Designing a minibinder against the RelE toxin

A binder for this site on the addiction module toxin RelE, from the Bacteroidota/Chlorobiota group, faced a mixed chemical problem. It had to cover nonpolar groups spread across helix, strand and loop while accommodating the lysines and acidic side chains among them. All structures and binding outcomes described here came from computation, not measurement.

Target sequence: MDRKAIVITRSEDGKRCIAVDQSNYEVILAFLGADKRHKSKFRDIANVILNGLRNTELYDKEEPDAKSKGVRAMKFFKGQENARIYCREVTREDKTFVIIASELLESKKTQKINQKILNIIHRVASYDYKEIIDPS

Starting minibinder, 86 residues: NKELKNMSYKERIDLLKELLKDSGLTKDQIKELLDLLKKNKESKEKGGKKYEKKADFYAIKAILIIFFKGKDGSIAKLLKVLKYIR

Co-folded model of the target and the binder:
């Protein structure tokens, strides 16, 4: 399923960037910018991603089955609404590494992955980001 | 109140202008945002692949102004209205 993404921020050396799905940008950016709490959590997650750090409490693989290959998740507010942004990773021809925020789950009320969540993950796994727009 | 999907272009722009008053954006940033939306509309009216790409570019720049410069609590509403304008 062909999709487009929009770059929203880059690492200082420009080698890593975070993008958002162009079809879902309103929902995703509204969530990230909802208030100080959301902005602060996104800043922490972006720091992990843009610096190539490992922190599975903030950003981790989300592959519950074979159809979920390549899906990762930004994790928000563990122990509360436990929101997730399911992501894809793409290496561009110039070797820029792009983390694409693809779909939002505003609240994960169960610890187990139900069919609704699995459907989201499978949908994100099917996305093919053919065009990555950098408005800089 | 009238739903965004049922508003005209002018009504959506007027709503956006009202919301921008309490957005945390400066006068110059609001002017830049509105100019980008004017260019977006003009490019969409010209049509074709070249001008559709220009229209997308202007819309994206407007989105990023709102996201990075808008105050907490305003960003979600502004982006929602913008989705119906572009």
């Amino acid at each position: 399923m062909d999709r487009k993404a929009i770059v929203i921020t880059r690492s200082e050396d420009g080698k890593r960037c975070i993008a958002v799905d162009q079809s879902n940008y309103e929902v995703i950016l509204a969530f990230l910018g909802a208030d100080k709490r959301h902005k602060s959590k996104f800043r922490d997650i972006a720091n992990v991603i843009l610096n190539g750090l490992r922190n599975t409490e903030l950003y981790d693989k989300e592959e519950p089955d074979a159809k979920s290959k390549g899906v990762r998740a930004m994790k928000f507010f563990k122990g509360q609404e436990n929101a997730r942004i399911y992501c894809r990773e793409v290496t561009r021809e110039d070797k820029t590494f792009v983390i694409i925020a693809s779909e939002l789950l505003e609240s994960k009320k169960t610890q187990k992955i139900n069919q609704k969540i699995l459907n989201i993950i499978h949908r994100v796994a099917s996305y093919d980001y053919k065009e990555i727009i950098d408005p800089s | 109140n009238k739903e965004l999907k049922n508003m005209s272009y002018k009504e959506r722009i007027d709503l956006l202008k009202e919301l921008l008053k309490d957005s945390g954006l400066t006068k110059d940033q609001i002017k830049e945002l509105l100019d980008l939306l004017k260019k977006n509309k003009e490019s969409k009216e010209k049509g074709g692949k070249k001008y559709e790409k220009k229209a997308d570019f202007y819309a994206i720049k407007a989105i990023l102004i709102i996201f990075f410069k808008g105050k907490d609590g305003s960003i979600a509403k502004l982006l929602k209205v913008l989705k119906y304008i572009r």

The binder met the target mainly through its fourth helix (F57, I60, I63, L64, F67) and fifth helix (D72, I75, A76, L79, K80, K83). Each round made one or two replacements in the current lead, meaning the best design so far, and was judged against it. Replacements were carried forward only where stated.

Round 1. F to K at position 68 was predicted to be neutral. Both side chains only grazed target I8, so there was probably little packing to lose. Elsewhere, the binder's G70 backbone gained a hydrogen bond to target K39, and binder D72 met target K36.

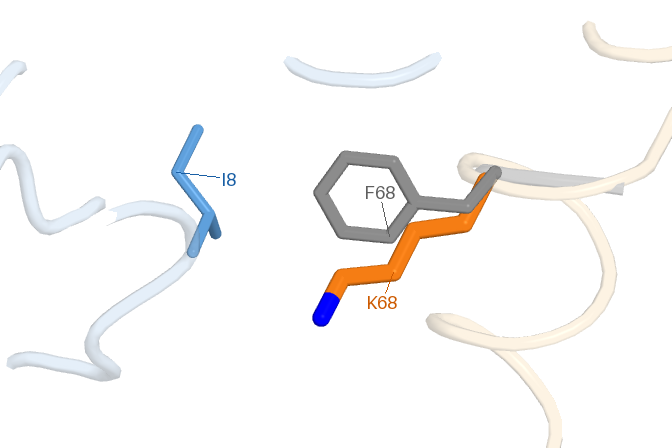
F to K at position 68 near target I8, with the old side chain gray, the new one orange and the target blue. These views use one predicted model apiece and draw its polar contacts as dashes; the discussion ignores those that don't recur across predictions.

Round 2. D to E at position 72 and L to W at position 82 were together predicted to destabilize the complex. The longer glutamate lost the salt bridge to target K39. The tryptophan hydrogen-bonded to target Y25 and E26, but binder I60 left target I133 and P135 for Y25, suggesting an unfavorable shift of the fourth helix.

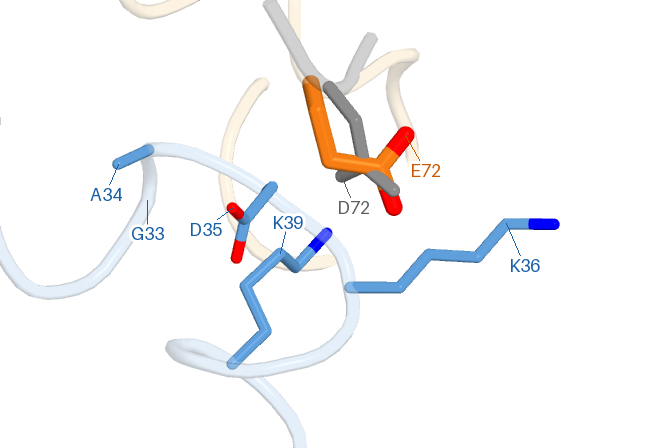
D to E at position 72, with target D35, K36 and K39.

Round 3. For F to I at position 68, the predicted effect was negative. Isoleucine gave up the faint contact with target I8, a loss that seemed too small to explain the result.

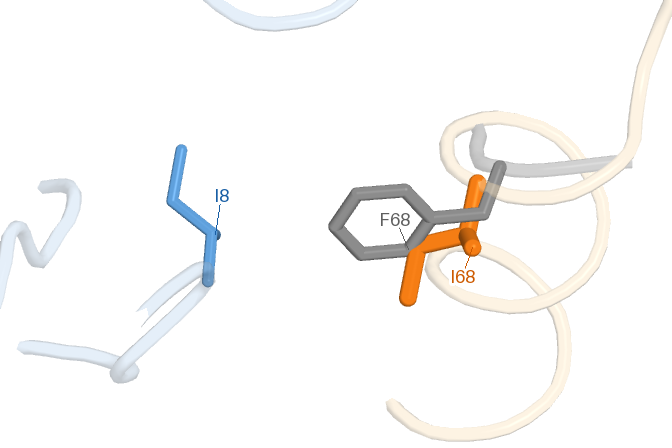
F to I at position 68, with target I8.

Round 4. F to M at position 67 was predicted to diminish binding greatly. The ring had rested against target L29 and L32, whereas the methionine variant could not be placed reliably. A flexible chain was apparently a poor substitute for a broad, rigid face against these leucines.

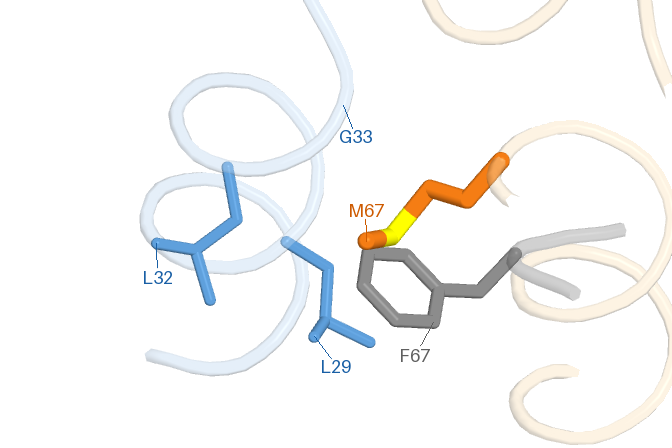
F to M at position 67, with target L29, L32 and G33.

Round 5. With F to L at position 68 and A to S at position 76, the modelled interaction got weaker. Leucine lost the light touch on target I8, and serine only skimmed target A30, where alanine had sat snugly. Either replacement could have been responsible.

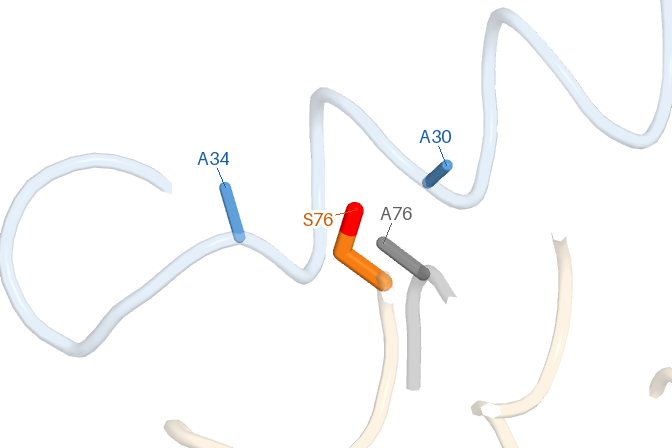
A to S at position 76, with target A30 and A34.

Round 6. I to M at position 63 left predicted binding about the same. Methionine kept the contact with target Y25 and also reached L29, so touching more of the target did not by itself bring a gain.

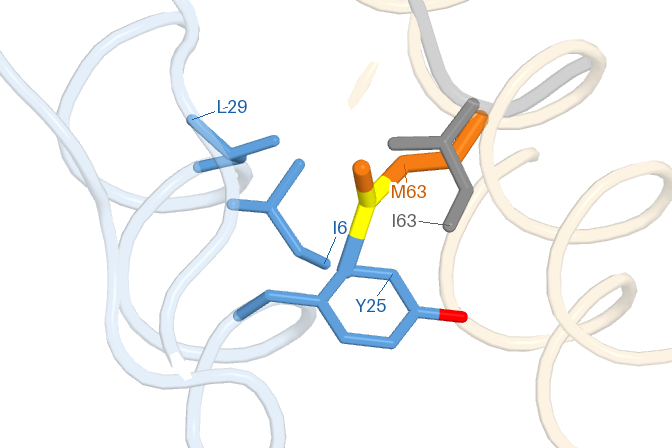
I to M at position 63, with target I6, Y25 and L29.

Round 7. F to N at position 57 and G to A at position 70 were predicted to boost binding greatly, and this variant became the current lead. Asparagine only brushed target P135, where the ring had lain, and binder K61 moved against that proline. Binder loop position 70 stayed in marginal contact with target K39. The contacts did not explain the gain; alanine may have stiffened the loop, but it was not tested alone.

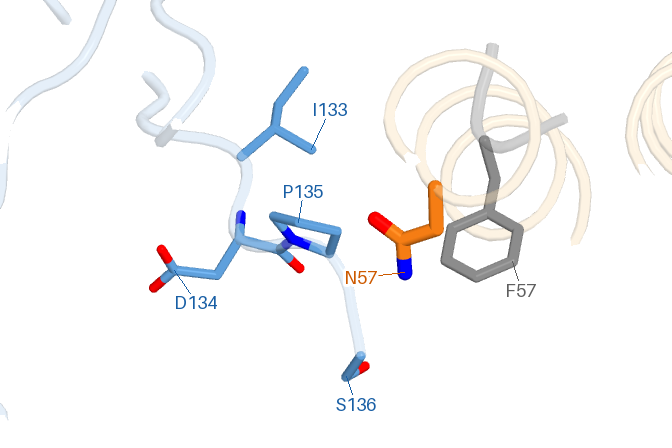
F to N at position 57, with target I133, D134 and P135.

Round 8. N to F at position 57 and R to V at position 86 were predicted to be beneficial, and both entered the current lead. The restored ring again covered target P135, as did binder L64. Valine gave up arginine's hydrogen bonds to target Y25 and the Q22 backbone. Neither those bonds nor the asparagine appeared necessary.

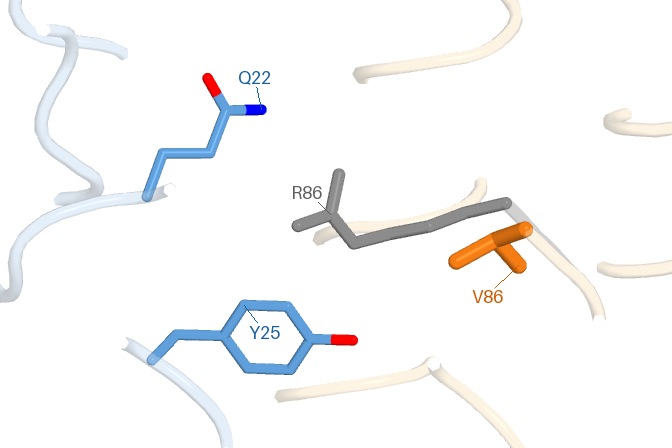
R to V at position 86, with target Q22 and Y25.

Round 9. I to E at position 75 and K to R at position 80 had a strongly negative predicted effect. Glutamate traded packing against target G33 for a salt bridge with K39, while arginine, like lysine, hardly reached target E26. The new ion pair plausibly failed to repay the lost nonpolar cover, though the replacements were not separated.

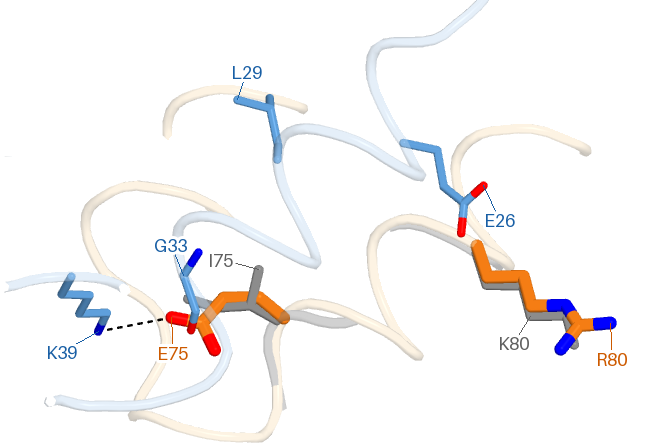
I to E at position 75 and K to R at position 80, with target E26, G33 and K39.

Round 10. L to V at position 64 and V to F at position 86 were predicted to be neutral. The shorter valine kept target I8 but lost P135, which binder K61 picked up, perhaps in compensation. Phenylalanine at position 86 made no more of target Y25 than valine had.

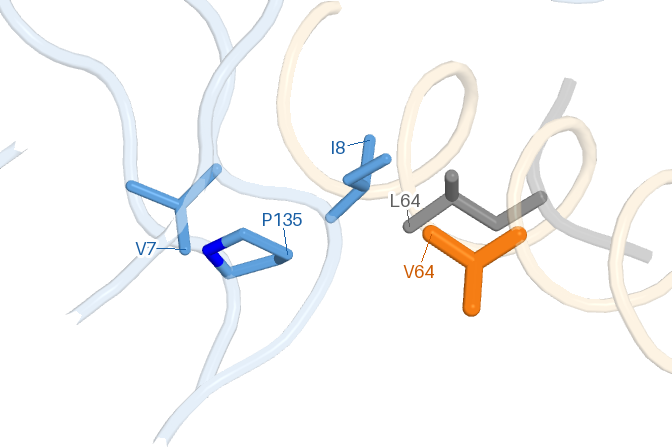
L to V at position 64, with target V7, I8 and P135.

Round 11. K to A at position 83 was predicted to be deleterious. Both residues lay against target E26, but alanine offered less surface and no positive charge near that acid, which may have accounted for the loss.

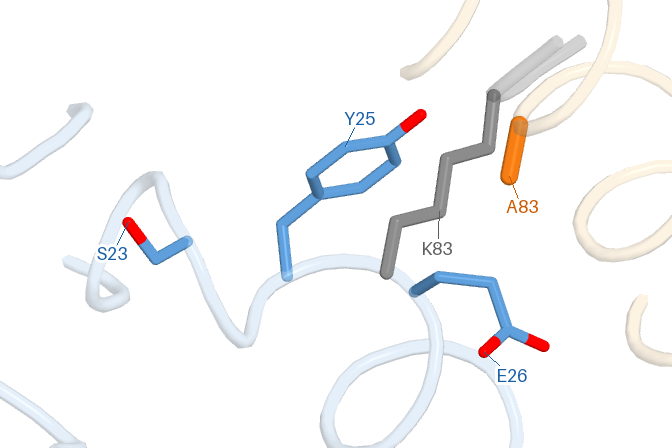
K to A at position 83, with target S23, Y25 and E26.

Round 12. With I to A at position 60, the modelled interaction got much stronger, and the replacement joined the current lead. Alanine still touched target I6 and P135 but released I133. Binder D56 now lay against target I133 and hydrogen-bonded to Q22, despite nearing the like charge of target E131. The smaller side chain probably let the helix settle closer.

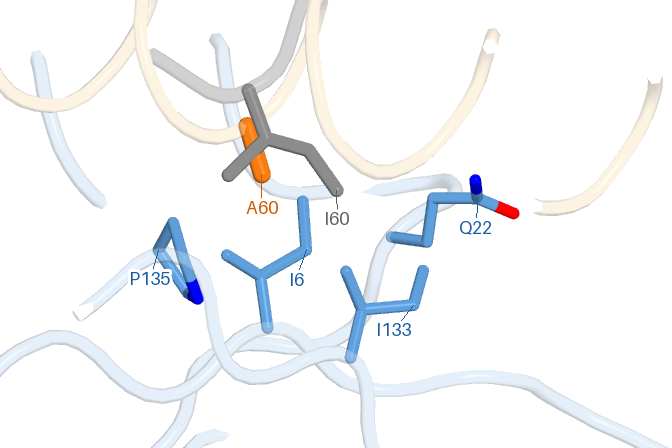
I to A at position 60, with target I6, Q22, I133 and P135.

Round 13. E to S at position 52 and D to L at position 72 were predicted to destabilize the complex severely. The glutamate had formed a salt bridge with target K4, and the aspartate had paired with target K39 and hydrogen-bonded to the K36 backbone. Without both acids, no dependable binding arrangement emerged, so their separate costs remained unclear.

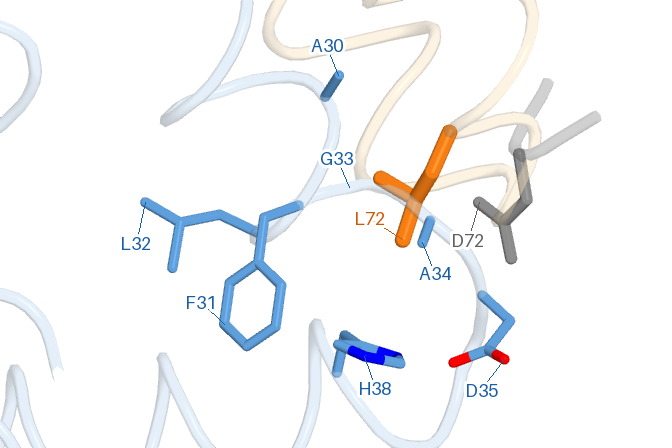
D to L at position 72, overlaid on the earlier design's pose, with target G33, A34, D35 and H38.

Round 14. K to Y at position 83 made little difference to predicted binding. Tyrosine kept the contact with target E26 and added packing against Y25 and a hydrogen bond to the S23 backbone. Binder K80 formed a salt bridge with target E26. These additions may have offset the lost charge as alanine could not.

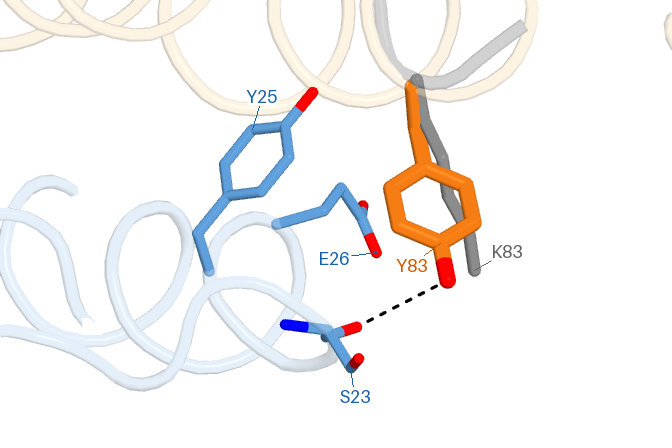
K to Y at position 83, with target S23, Y25 and E26.

Round 15. For E to D at position 52 with L to P at position 64, the predicted effect was neutral. The shorter acid lost the salt bridge to target K4, and proline left target P135 and scarcely met I8. Proline usually disrupts helices, making this tolerance surprising. New contacts from binder F67 and F68 to target F42 and T9, respectively, may have compensated.

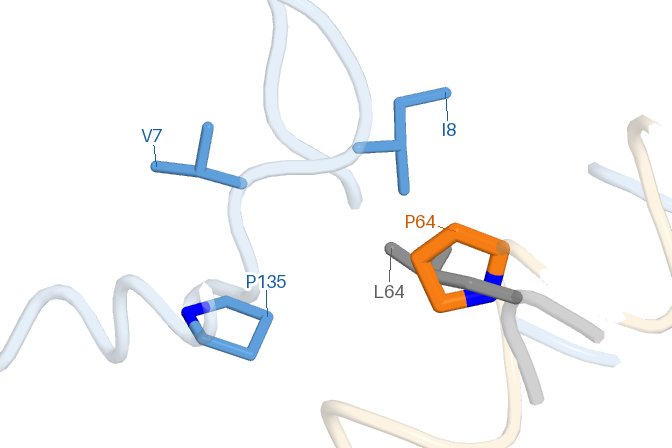
L to P at position 64, with target V7, I8 and P135.

Round 16. After I to V at position 63 and K to M at position 80, the modelled interaction was essentially unchanged. Valine preserved the packing against target Y25. Methionine leaned on target E26 more than lysine had, and binder L79 joined it, without evident benefit.

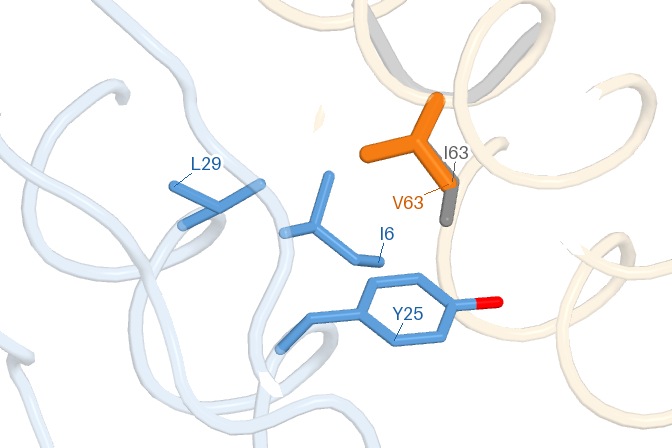
I to V at position 63, with target I6, Y25 and L29.

Round 17. I to W at position 75 and K to R at position 80 were predicted to diminish binding. Tryptophan spread beyond target G33 onto L29 and A30, while arginine stayed at the fringe of target E26. Binder F67 lost its packing with target L32, as did binder D72 with target D35 and K39. The bulky ring may have pushed these neighbors away.

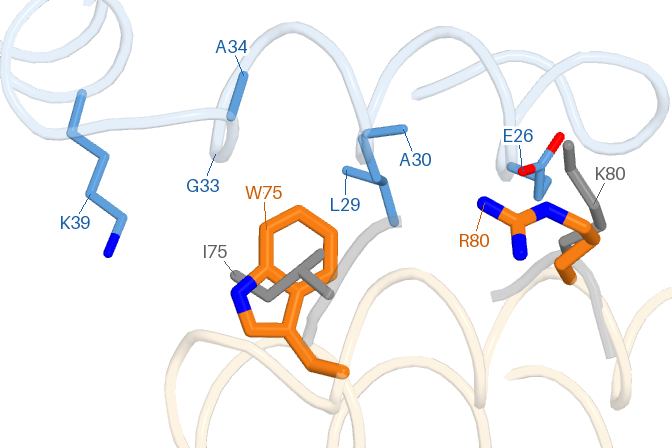
I to W at position 75 and K to R at position 80, with target E26, L29, A30 and G33.

Round 18. E to Y at position 52 and I to F at position 63 were predicted to be highly deleterious. Tyrosine forfeited the salt bridge to target K4, and phenylalanine extended from target Y25 to E26. Since that bridge had been lost without net harm in round 15, a poor fit of one or both rings seemed the likelier cause.

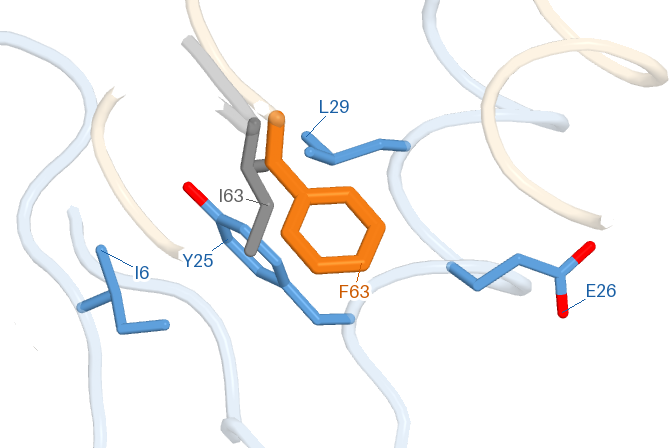
I to F at position 63, with target Y25, E26 and L29.

Round 19. With L to K at position 64 and F to E at position 67, the modelled interaction got far weaker. The original pair had covered target I8, P135, L29 and L32, and the variant had no trustworthy placement. Burying charges against such nonpolar groups was probably too costly.

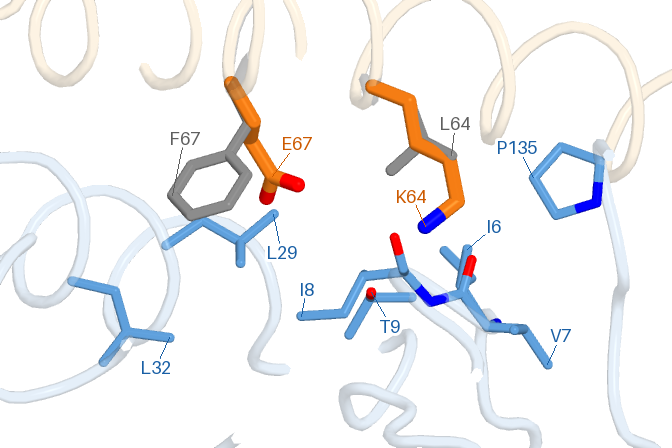
L to K at position 64 and F to E at position 67, overlaid on the earlier design's pose, with target I8, L29, L32 and P135.

The best design overall came from round 12. It carried I to A at position 60, G to A at position 70 and R to V at position 86. It was predicted to bind far better than the start, and its interface was modelled with confidence.

Final sequence: NKELKNMSYKERIDLLKELLKDSGLTKDQIKELLDLLKKNKESKEKGGKKYEKKADFYAAKAILIIFFKAKDGSIAKLLKVLKYIV

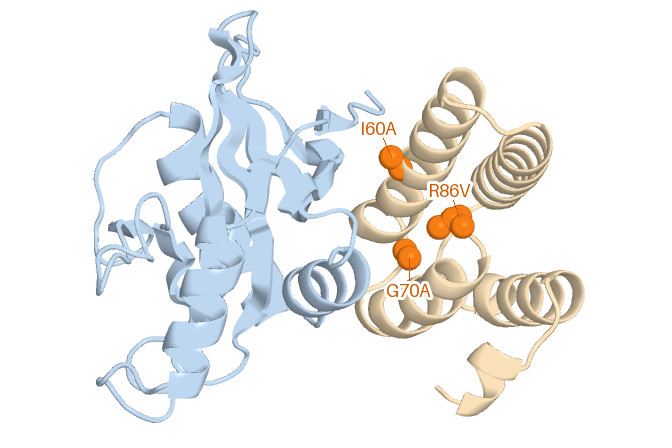
The whole final complex, with the target pale blue, the binder pale orange and side chains that differ from the start as orange spheres.

The predictions favored a nonpolar core with carefully sized side chains. The clearest preferences were for an aromatic ring at binder position 67, against target L29 and L32, and a small residue at position 60, against target I6 and P135. Isoleucine at position 75, over target G33, fared better than glutamate or tryptophan, though both were tried only alongside arginine at position 80. Position 63 accepted isoleucine, valine or methionine beside target Y25. Binder F57, L64, F68 and L79 completed the core, with some latitude at positions 57 and 64.

Around that core, the predictions favored aspartate at binder position 72, paired with target K39, and a long side chain such as lysine or tyrosine at position 83, against target E26. Binder E52 and D56 both paired with target K4, although the E52 bridge appeared dispensable. Alanine at position 70 and valine at position 86 belonged to improved designs without being tested alone. The changes to avoid, judging partly from paired replacements, were charges in the core, large rings at positions 63 and 75, and loss of the aspartate at position 72. Added contacts alone were a poor guide to predicted binding.